# Nanobody mutations against an anti-sigma-factor antagonist

The target is an anti-sigma-factor antagonist from Desulfonatronovibrionaceae.

Target sequence: MQGEENQLVLKIDQNIVSANAKEIKEKLKESIPQESGTLVVDLGQVDQVDSIGVGVLIATFNSLKKEGKGFKLVNVDDNLYNLFQVMRLNKHFEIEGKN

Starting nanobody, numbered sequentially along the chain: DVQLVESGGGLVQAGGSLRLSCAASGFTVSSYRTTWGRQAPGKGREWVSGINPGGYLMAYASSVKGRFTISRDNAKNTLYLQMNNLKPEDTALYYCARRKGPRIRSMDGYWGQGTQVTVSS

Folding the sequences together gives this model.
Amino acid sequence: MQGEENQLVLKIDQNIVSANAKEIKEKLKESIPQESGTLVVDLGQVDQVDSIGVGVLIATFNSLKKEGKGFKLVNVDDNLYNLFQVMRLNKHFEIEGKN
Amino acid sequence: DVQLVESGGGLVQAGGSLRLSCAASGFTVSSYRTTWGRQAPGKGREWVSGINPGGYLMAYASSVKGRFTISRDNAKNTLYLQMNNLKPEDTALYYCARRKGPRIRSMDGYWGQGTQVTVSS
Repeated sequence: MQGEENQLVLKIDQNIVSANAKEIKEKLKESIPQESGTLVVDLGQVDQVDSIGVGVLIATFNSLKKEGKGFKLVNVDDNLYNLFQVMRLNKHFEIEGKN
Repeated sequence: DVQLVESGGGLVQAGGSLRLSCAASGFTVSSYRTTWGRQAPGKGREWVSGINPGGYLMAYASSVKGRFTISRDNAKNTLYLQMNNLKPEDTALYYCARRKGPRIRSMDGYWGQGTQVTVSS
């Protein structure tokens, strides 16, 4: 019935920082599901996200939310997970640690 | 000449796992969008999973999300489908494809002959 959605997974292979924010933003825009669904962003290869990078993630979430689409971060290392909690990103969308 | 050869199918108990391979020749897998599809007896073709040329964007049908994983090995020019927690309804002929375009599902595209997966309960 209803409730099951296609899944789109984007693997990020670099830190999300001001120096590459434009490239990451373009990949995220390309990854927005054209049909209903959830964008899952795999941060398993990401060690650092600066304030510009956080802004890119939030902007992506807001774009998806306006269209009724889901947003989720997975494979987040412990340090980055703690950072996201301090910044209260977990109040906006799902964030899963590596374990 | 473009060829796609699937392998790794077989008979497996429900809950089991299989890994399918799709060996490509005549083109570079990392230059095209490539997909896995399946067709059960007496049913139409169903899209299963796809991966973009850059290898960073993967998509899955709702029926297989969380259970199947698409990947590829560019050095071997080979596409893979890891299938976990298989169910009887996954029984089908599985084939890989190099897509010709976003809006046309053409058998003129480059599809393999497929590999049979049979999941018994």

However plausible, the structures and binding effects described here are predictions, not measurements.

1. Q: Tyr56, in the binder's CDR2, rests against target Leu10, Lys27 and Glu30, hydrogen-bonds to Glu30 and pairs backbones with Lys11. What does Tyr56Met do? A: It is inferior by the score to the starting design, which remains the reference (the best design so far). No reliable pose emerges. Methionine is hydrophobic, but the missing ring and hydroxyl probably matter.

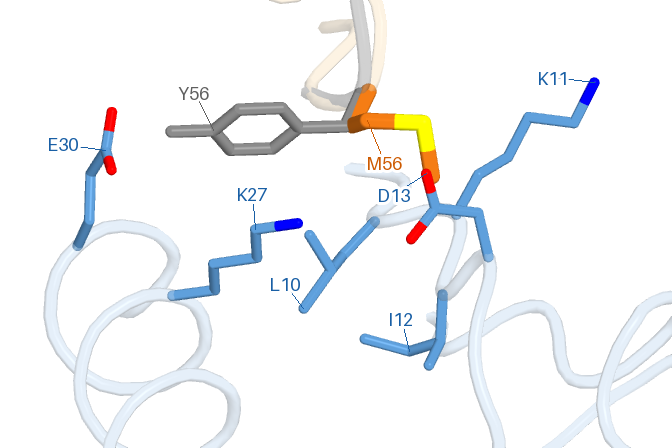
Tyr56Met overlaid on the reference pose, with the old side chain gray, the new one orange and target residues, including Leu10, Lys27 and Glu30, blue. The close-ups each come from a single predicted structure, whose polar contacts are dashed; some don't hold up in repeat predictions, and the text doesn't count them.

2. Q: The binder's neighboring Leu57 nestles against target Leu8, Leu10, Glu30 and Ser31. How does Tyr56Lys/Leu57Asp fare? A: By the score it is inferior, and its placement is uncertain. Charged side chains may be poor partners for the target's leucines.

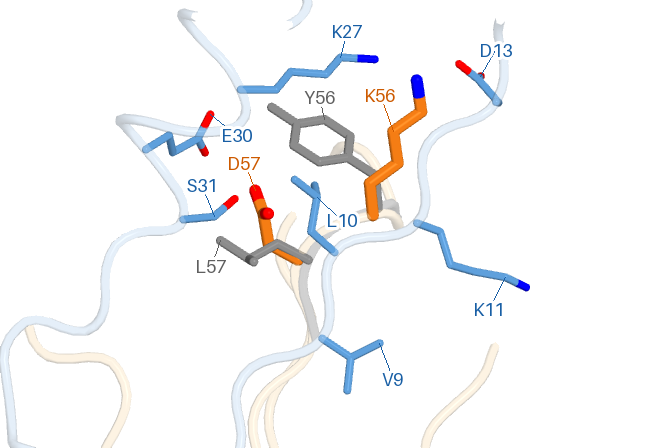
Tyr56Lys/Leu57Asp overlaid on the reference pose, near target Leu10, Lys27 and Glu30.

3. Q: What if Tyr56Leu/Leu57Pro replaces the same two residues covering target Leu10 and Glu30? A: This variant is inferior by the score, with no dependable pose. Leucine cannot hydrogen-bond to Glu30 through its side chain, and proline may distort the adjacent backbone pairing.

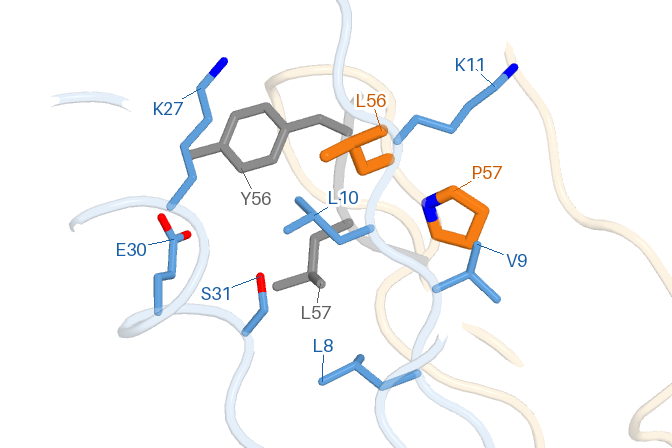
Tyr56Leu/Leu57Pro overlaid on the reference pose, near target Leu8, Leu10 and Glu30.

4. Q: Binder Met58, also in CDR2, touches target Val9 and pairs with its backbone, while Leu57 covers the flanking leucines. What follows from Leu57Lys/Met58Thr? A: The pair is inferior by the score and cannot be placed confidently. Both mutations plausibly reduce hydrophobic contact with the target strand.

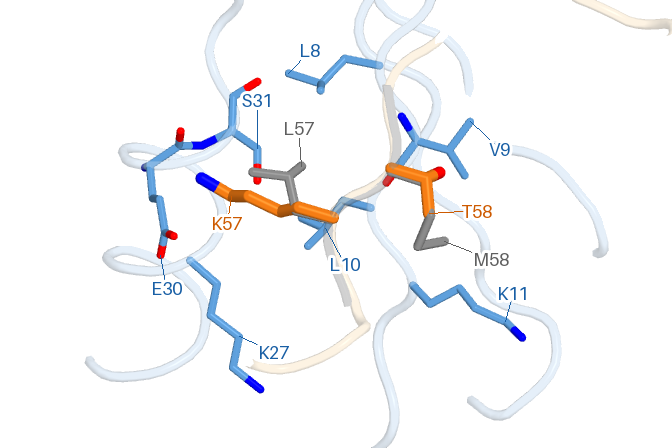
Leu57Lys/Met58Thr overlaid on the reference pose, near target Leu8, Val9 and Leu10.

5. Q: In the binder's CDR3, Ile104 and Arg105 make no lasting target contact. What about Ile104Trp/Arg105Glu? A: It is far superior by the score and becomes the reference. Trp104 lies against target Leu8, and Glu105 hydrogen-bonds to target Asn6. Added packing could help, as could reversing a positive charge near acidic target loops, but this trial cannot separate the two.

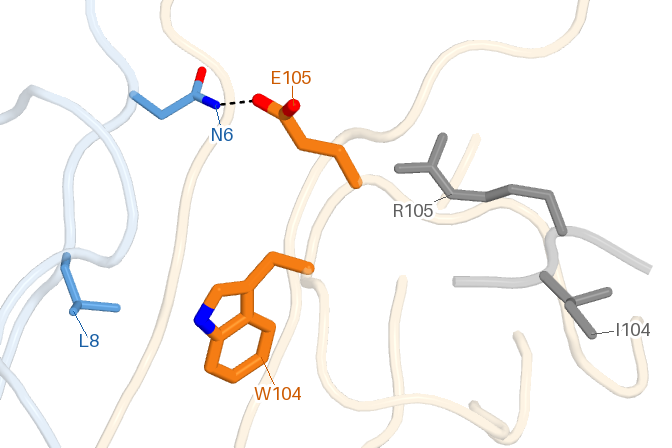
Ile104Trp/Arg105Glu beside target Asn6 and Leu8, with the old binder overlaid on the new pose.

6. Q: Binder Val29, in CDR1, has no steady target partner, while Trp104 touches target Leu8. How does Val29Phe/Trp104Ile compare? A: It is superior by the score, and both mutations carry forward. Phe29 makes no steady contact either, and Ile104 only grazes Leu8. Binder Arg103 gains a hydrogen bond to target Gln34, while Glu105 leaves Asn6 to touch target Glu35 and bond to its backbone. These shifts do not show which mutation helps.

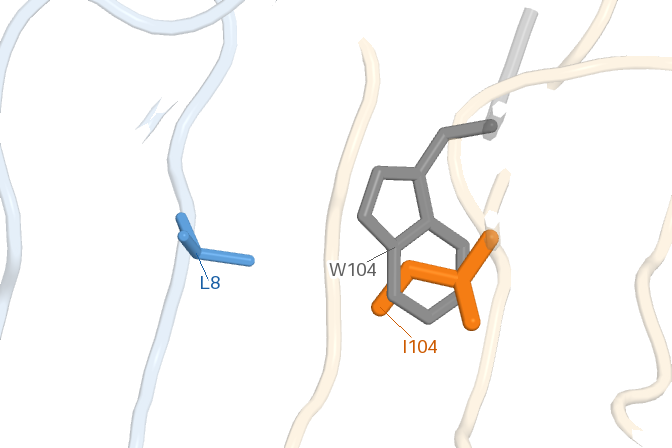
Trp104Ile beside target Leu8.

7. Q: Binder Arg103 bonds to target Gln34 and forms a salt bridge with Glu35, while Tyr56 spans the target's strand and helix. What does Tyr56Ile/Arg103Tyr do? A: The result is far inferior by the score, with no trustworthy pose. Losing the ring at 56, the positive charge at 103, or both could be responsible.

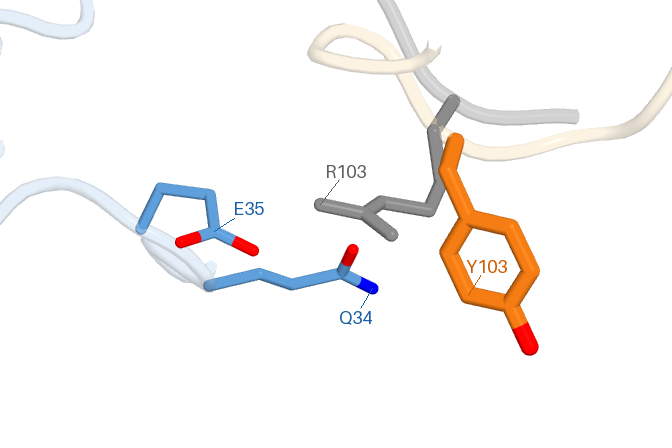
Arg103Tyr overlaid on the reference pose, near target Gln34 and Glu35.

8. Q: Binder Met58 pairs with target Val9, and Glu105 hydrogen-bonds to target Glu35 and Ser36. Where does Met58Thr/Glu105Gly land? A: By the score it is far inferior, and its pose is unresolved. Glycine removes side-chain bonding and may loosen CDR3, though threonine may share the blame.

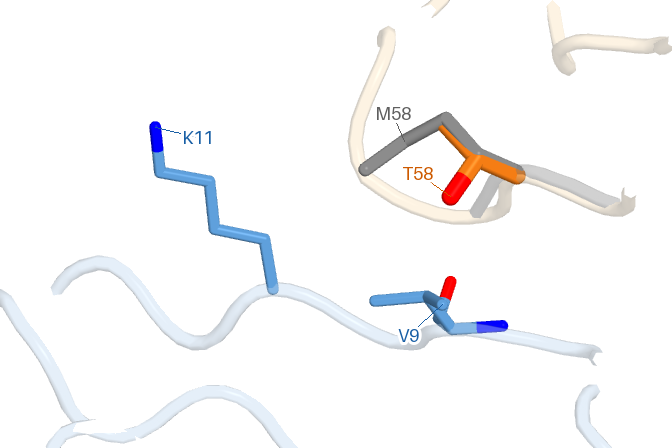
Met58Thr overlaid on the reference pose, near target Val9 and Lys11.

9. Q: Binder Ile104 only brushes target Leu8. What happens with Ile104Trp alone? A: It is about level by the score, so the reference keeps isoleucine. Tryptophan covers Leu8, but Arg103 loses its bond to target Gln34. Glu105 trades its hold on target Glu35 for a bond to Asn6, with its charge close to Glu35's like charge. Gains and losses seem to cancel. Since this variant differs from trial 5 only by Phe29, that residue probably accounts for the gain in trial 6, although no direct contact explains it.

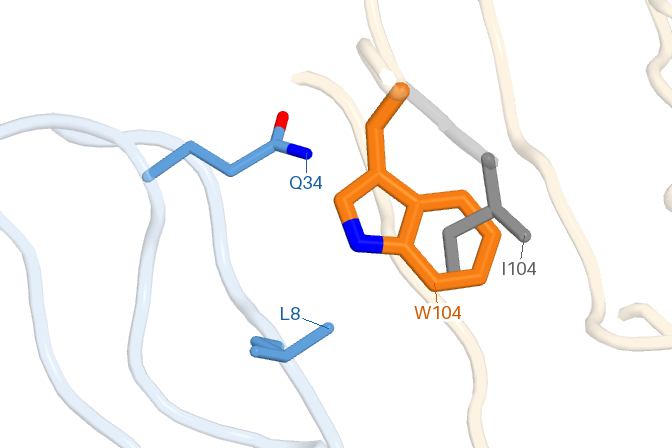
Ile104Trp beside target Leu8 and Gln34.

10. Q: Arg33, in the binder's CDR1, has no persistent target contact. What comes of Arg33Tyr? A: Superior by the score, it becomes the reference. Tyr33 hydrogen-bonds to target Glu30, and Glu105 moves from target Glu35 to Asn6. The rigid ring probably presents its hydroxyl to the helix more steadily than flexible arginine presents its charge.

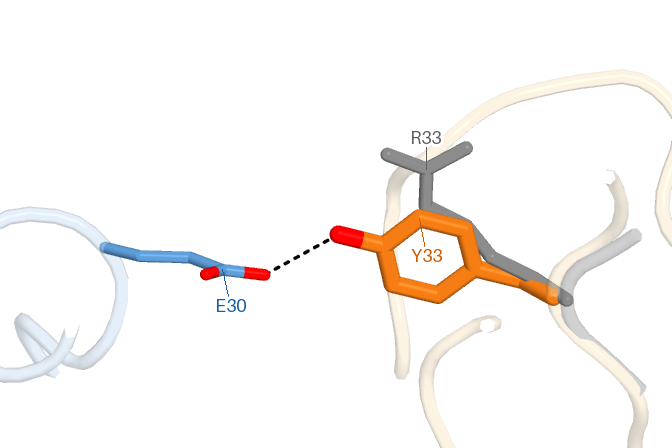
Arg33Tyr beside target Glu30.

11. Q: Binder Leu57 sits between the target's strand leucines and its helix, and Glu105 now touches and bonds to target Asn6. How does Leu57Trp/Glu105Leu do? A: It proves far inferior by the score and yields no reliable pose. Tryptophan may crowd its site, while leucine cannot replace glutamate's hydrogen bond.

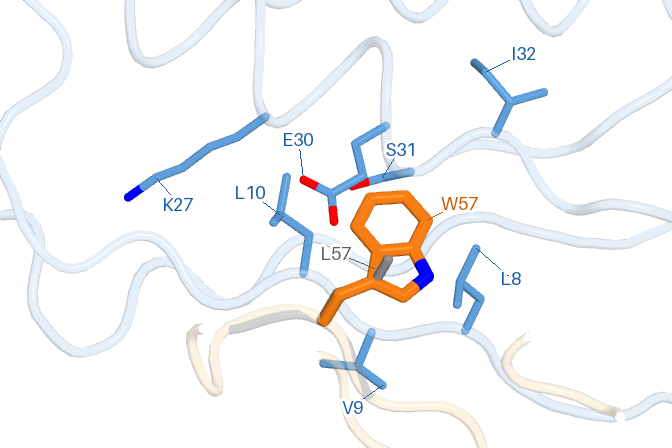
Leu57Trp overlaid on the reference pose, near target Leu8, Leu10 and Ser31.

12. Q: With binder Leu57 against target Leu8 and Leu10, and Arg103 holding target Gln34 and Glu35, what does Leu57Arg/Arg103Ala bring? A: This pair is far inferior by the score, its placement uncertain. Likely costs are a charge pushed into a hydrophobic patch and a lost salt bridge.

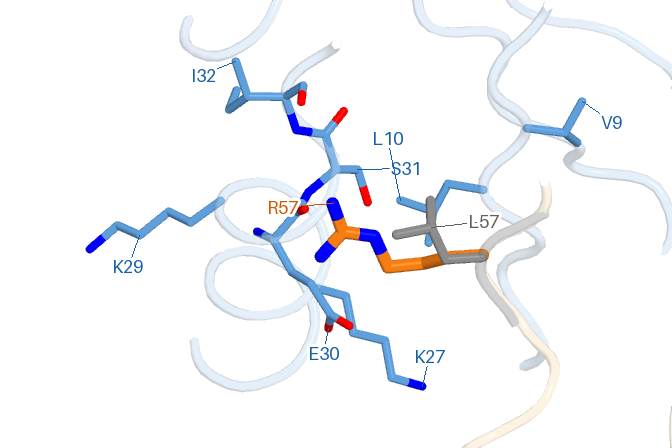
Leu57Arg overlaid on the reference pose, near target Leu10, Glu30 and Ser31.

13. Q: Binder Leu57 and Ile104 both lean on target Leu8 in the current reference. What about Leu57Phe/Ile104Phe? A: By the score it is far inferior, and no convincing pose appears. Both positions stay hydrophobic, so shape is the likelier problem. Position 104 tolerates tryptophan in trial 9, which points to Phe57 without proving it.

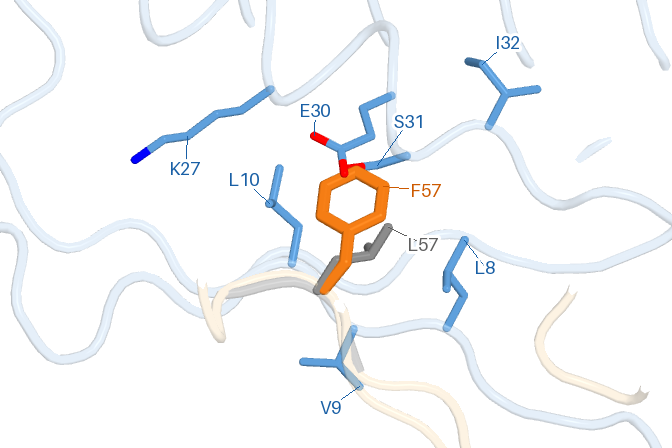
Leu57Phe overlaid on the reference pose, near target Leu8, Leu10 and Ser31.

14. Q: Binder Met58 touches and pairs with target Val9, while Glu105 engages target Asn6. How does Met58Thr/Glu105Arg compare? A: It is inferior by the score. Thr58 keeps the backbone bond but loses the packing. Arg105 touches target Asn6 and Glu35 and bonds to Gln7's backbone. Binder Lys65 gains a bond to Gln7, as do the backbones of Pro102 and Ile104 to Gln34. However, framework Tyr60 loses its backbone pairing with Gln7, and Ser62 comes off target Glu4 and Glu5. The losses along this stretch may outweigh the new bonds.

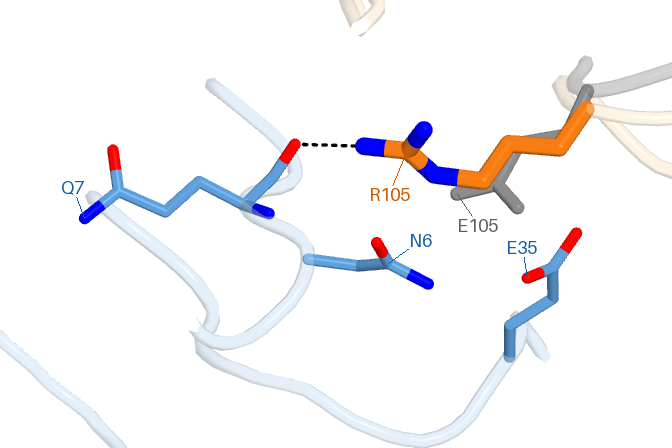
Glu105Arg beside target Asn6, Gln7 and Glu35.

15. Q: Binder Tyr56 still contacts target Leu10, Lys11, Lys27 and Glu30. What does Tyr56Val do alone? A: The mutation is far inferior by the score and leaves the pose in doubt. Valine is probably too short to span strand and helix, and it has no hydroxyl for Glu30.

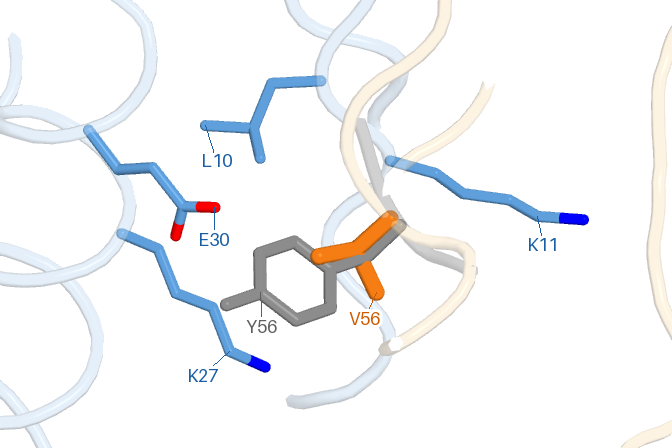
Tyr56Val overlaid on the reference pose, near target Leu10, Lys27 and Glu30.

16. Q: Binder Tyr56 bonds to target Glu30, and Arg103 engages target Gln34 and Glu35. Where does Tyr56Asp/Arg103Gln stand? A: It is far inferior by the score. Asp56 keeps the backbone bond to target Lys11 and forms a salt bridge with Lys27, and binder Met58 gains contact with Lys11. Yet Gln103 scarcely reaches Gln34, binder Tyr33 and Asn52 lose their bonds to Glu30, and Glu105 loses its bond to Asn6. The new salt bridge apparently cannot repay these losses, and aspartate may also repel Glu30.

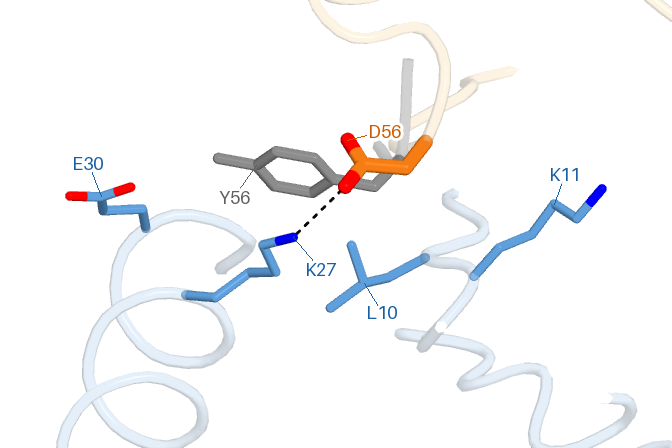
Tyr56Asp beside target Leu10, Lys11, Lys27 and Glu30.

The best design overall comes from trial 10 and carries Val29Phe/Arg33Tyr/Arg105Glu. It is far superior to the start by the score, and its interface is predicted with confidence.

Final sequence: DVQLVESGGGLVQAGGSLRLSCAASGFTFSSYYTTWGRQAPGKGREWVSGINPGGYLMAYASSVKGRFTISRDNAKNTLYLQMNNLKPEDTALYYCARRKGPRIESMDGYWGQGTQVTVSS

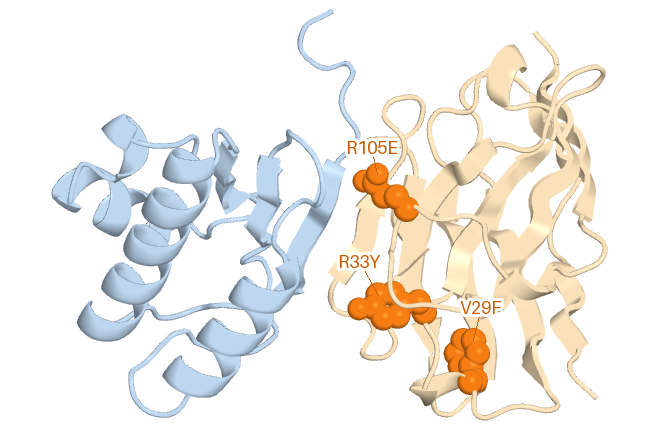
The final complex, with the target pale blue, the binder pale orange and side chains that differ from the start as orange spheres.

The predictions favor a binder that pairs its backbone at positions 56, 58 and 60 with target Lys11, Val9 and Gln7. Along this stretch, they favor tyrosine at 56 to reach the target helix, a medium-sized leucine at 57 against Leu8 and Leu10, and methionine at 58 over Val9. Framework Trp47, Ser62 and Lys65 extend the contact across target residues 4 to 7.

Around this core, the preferred binder offers hydrogen-bond donors to target Glu30 (Tyr33, Asn52 and Tyr56), a positive Arg103 to Gln34 and Glu35, isoleucine or tryptophan at 104 to Leu8, and glutamate at 105 to Asn6. Phe29 may help indirectly.

The clearest thing to avoid is replacing Tyr56. The predictions also disfavor charged, aromatic or proline residues at 57, threonine at 58, and giving up Arg103 or Glu105, although that evidence comes only from paired mutations.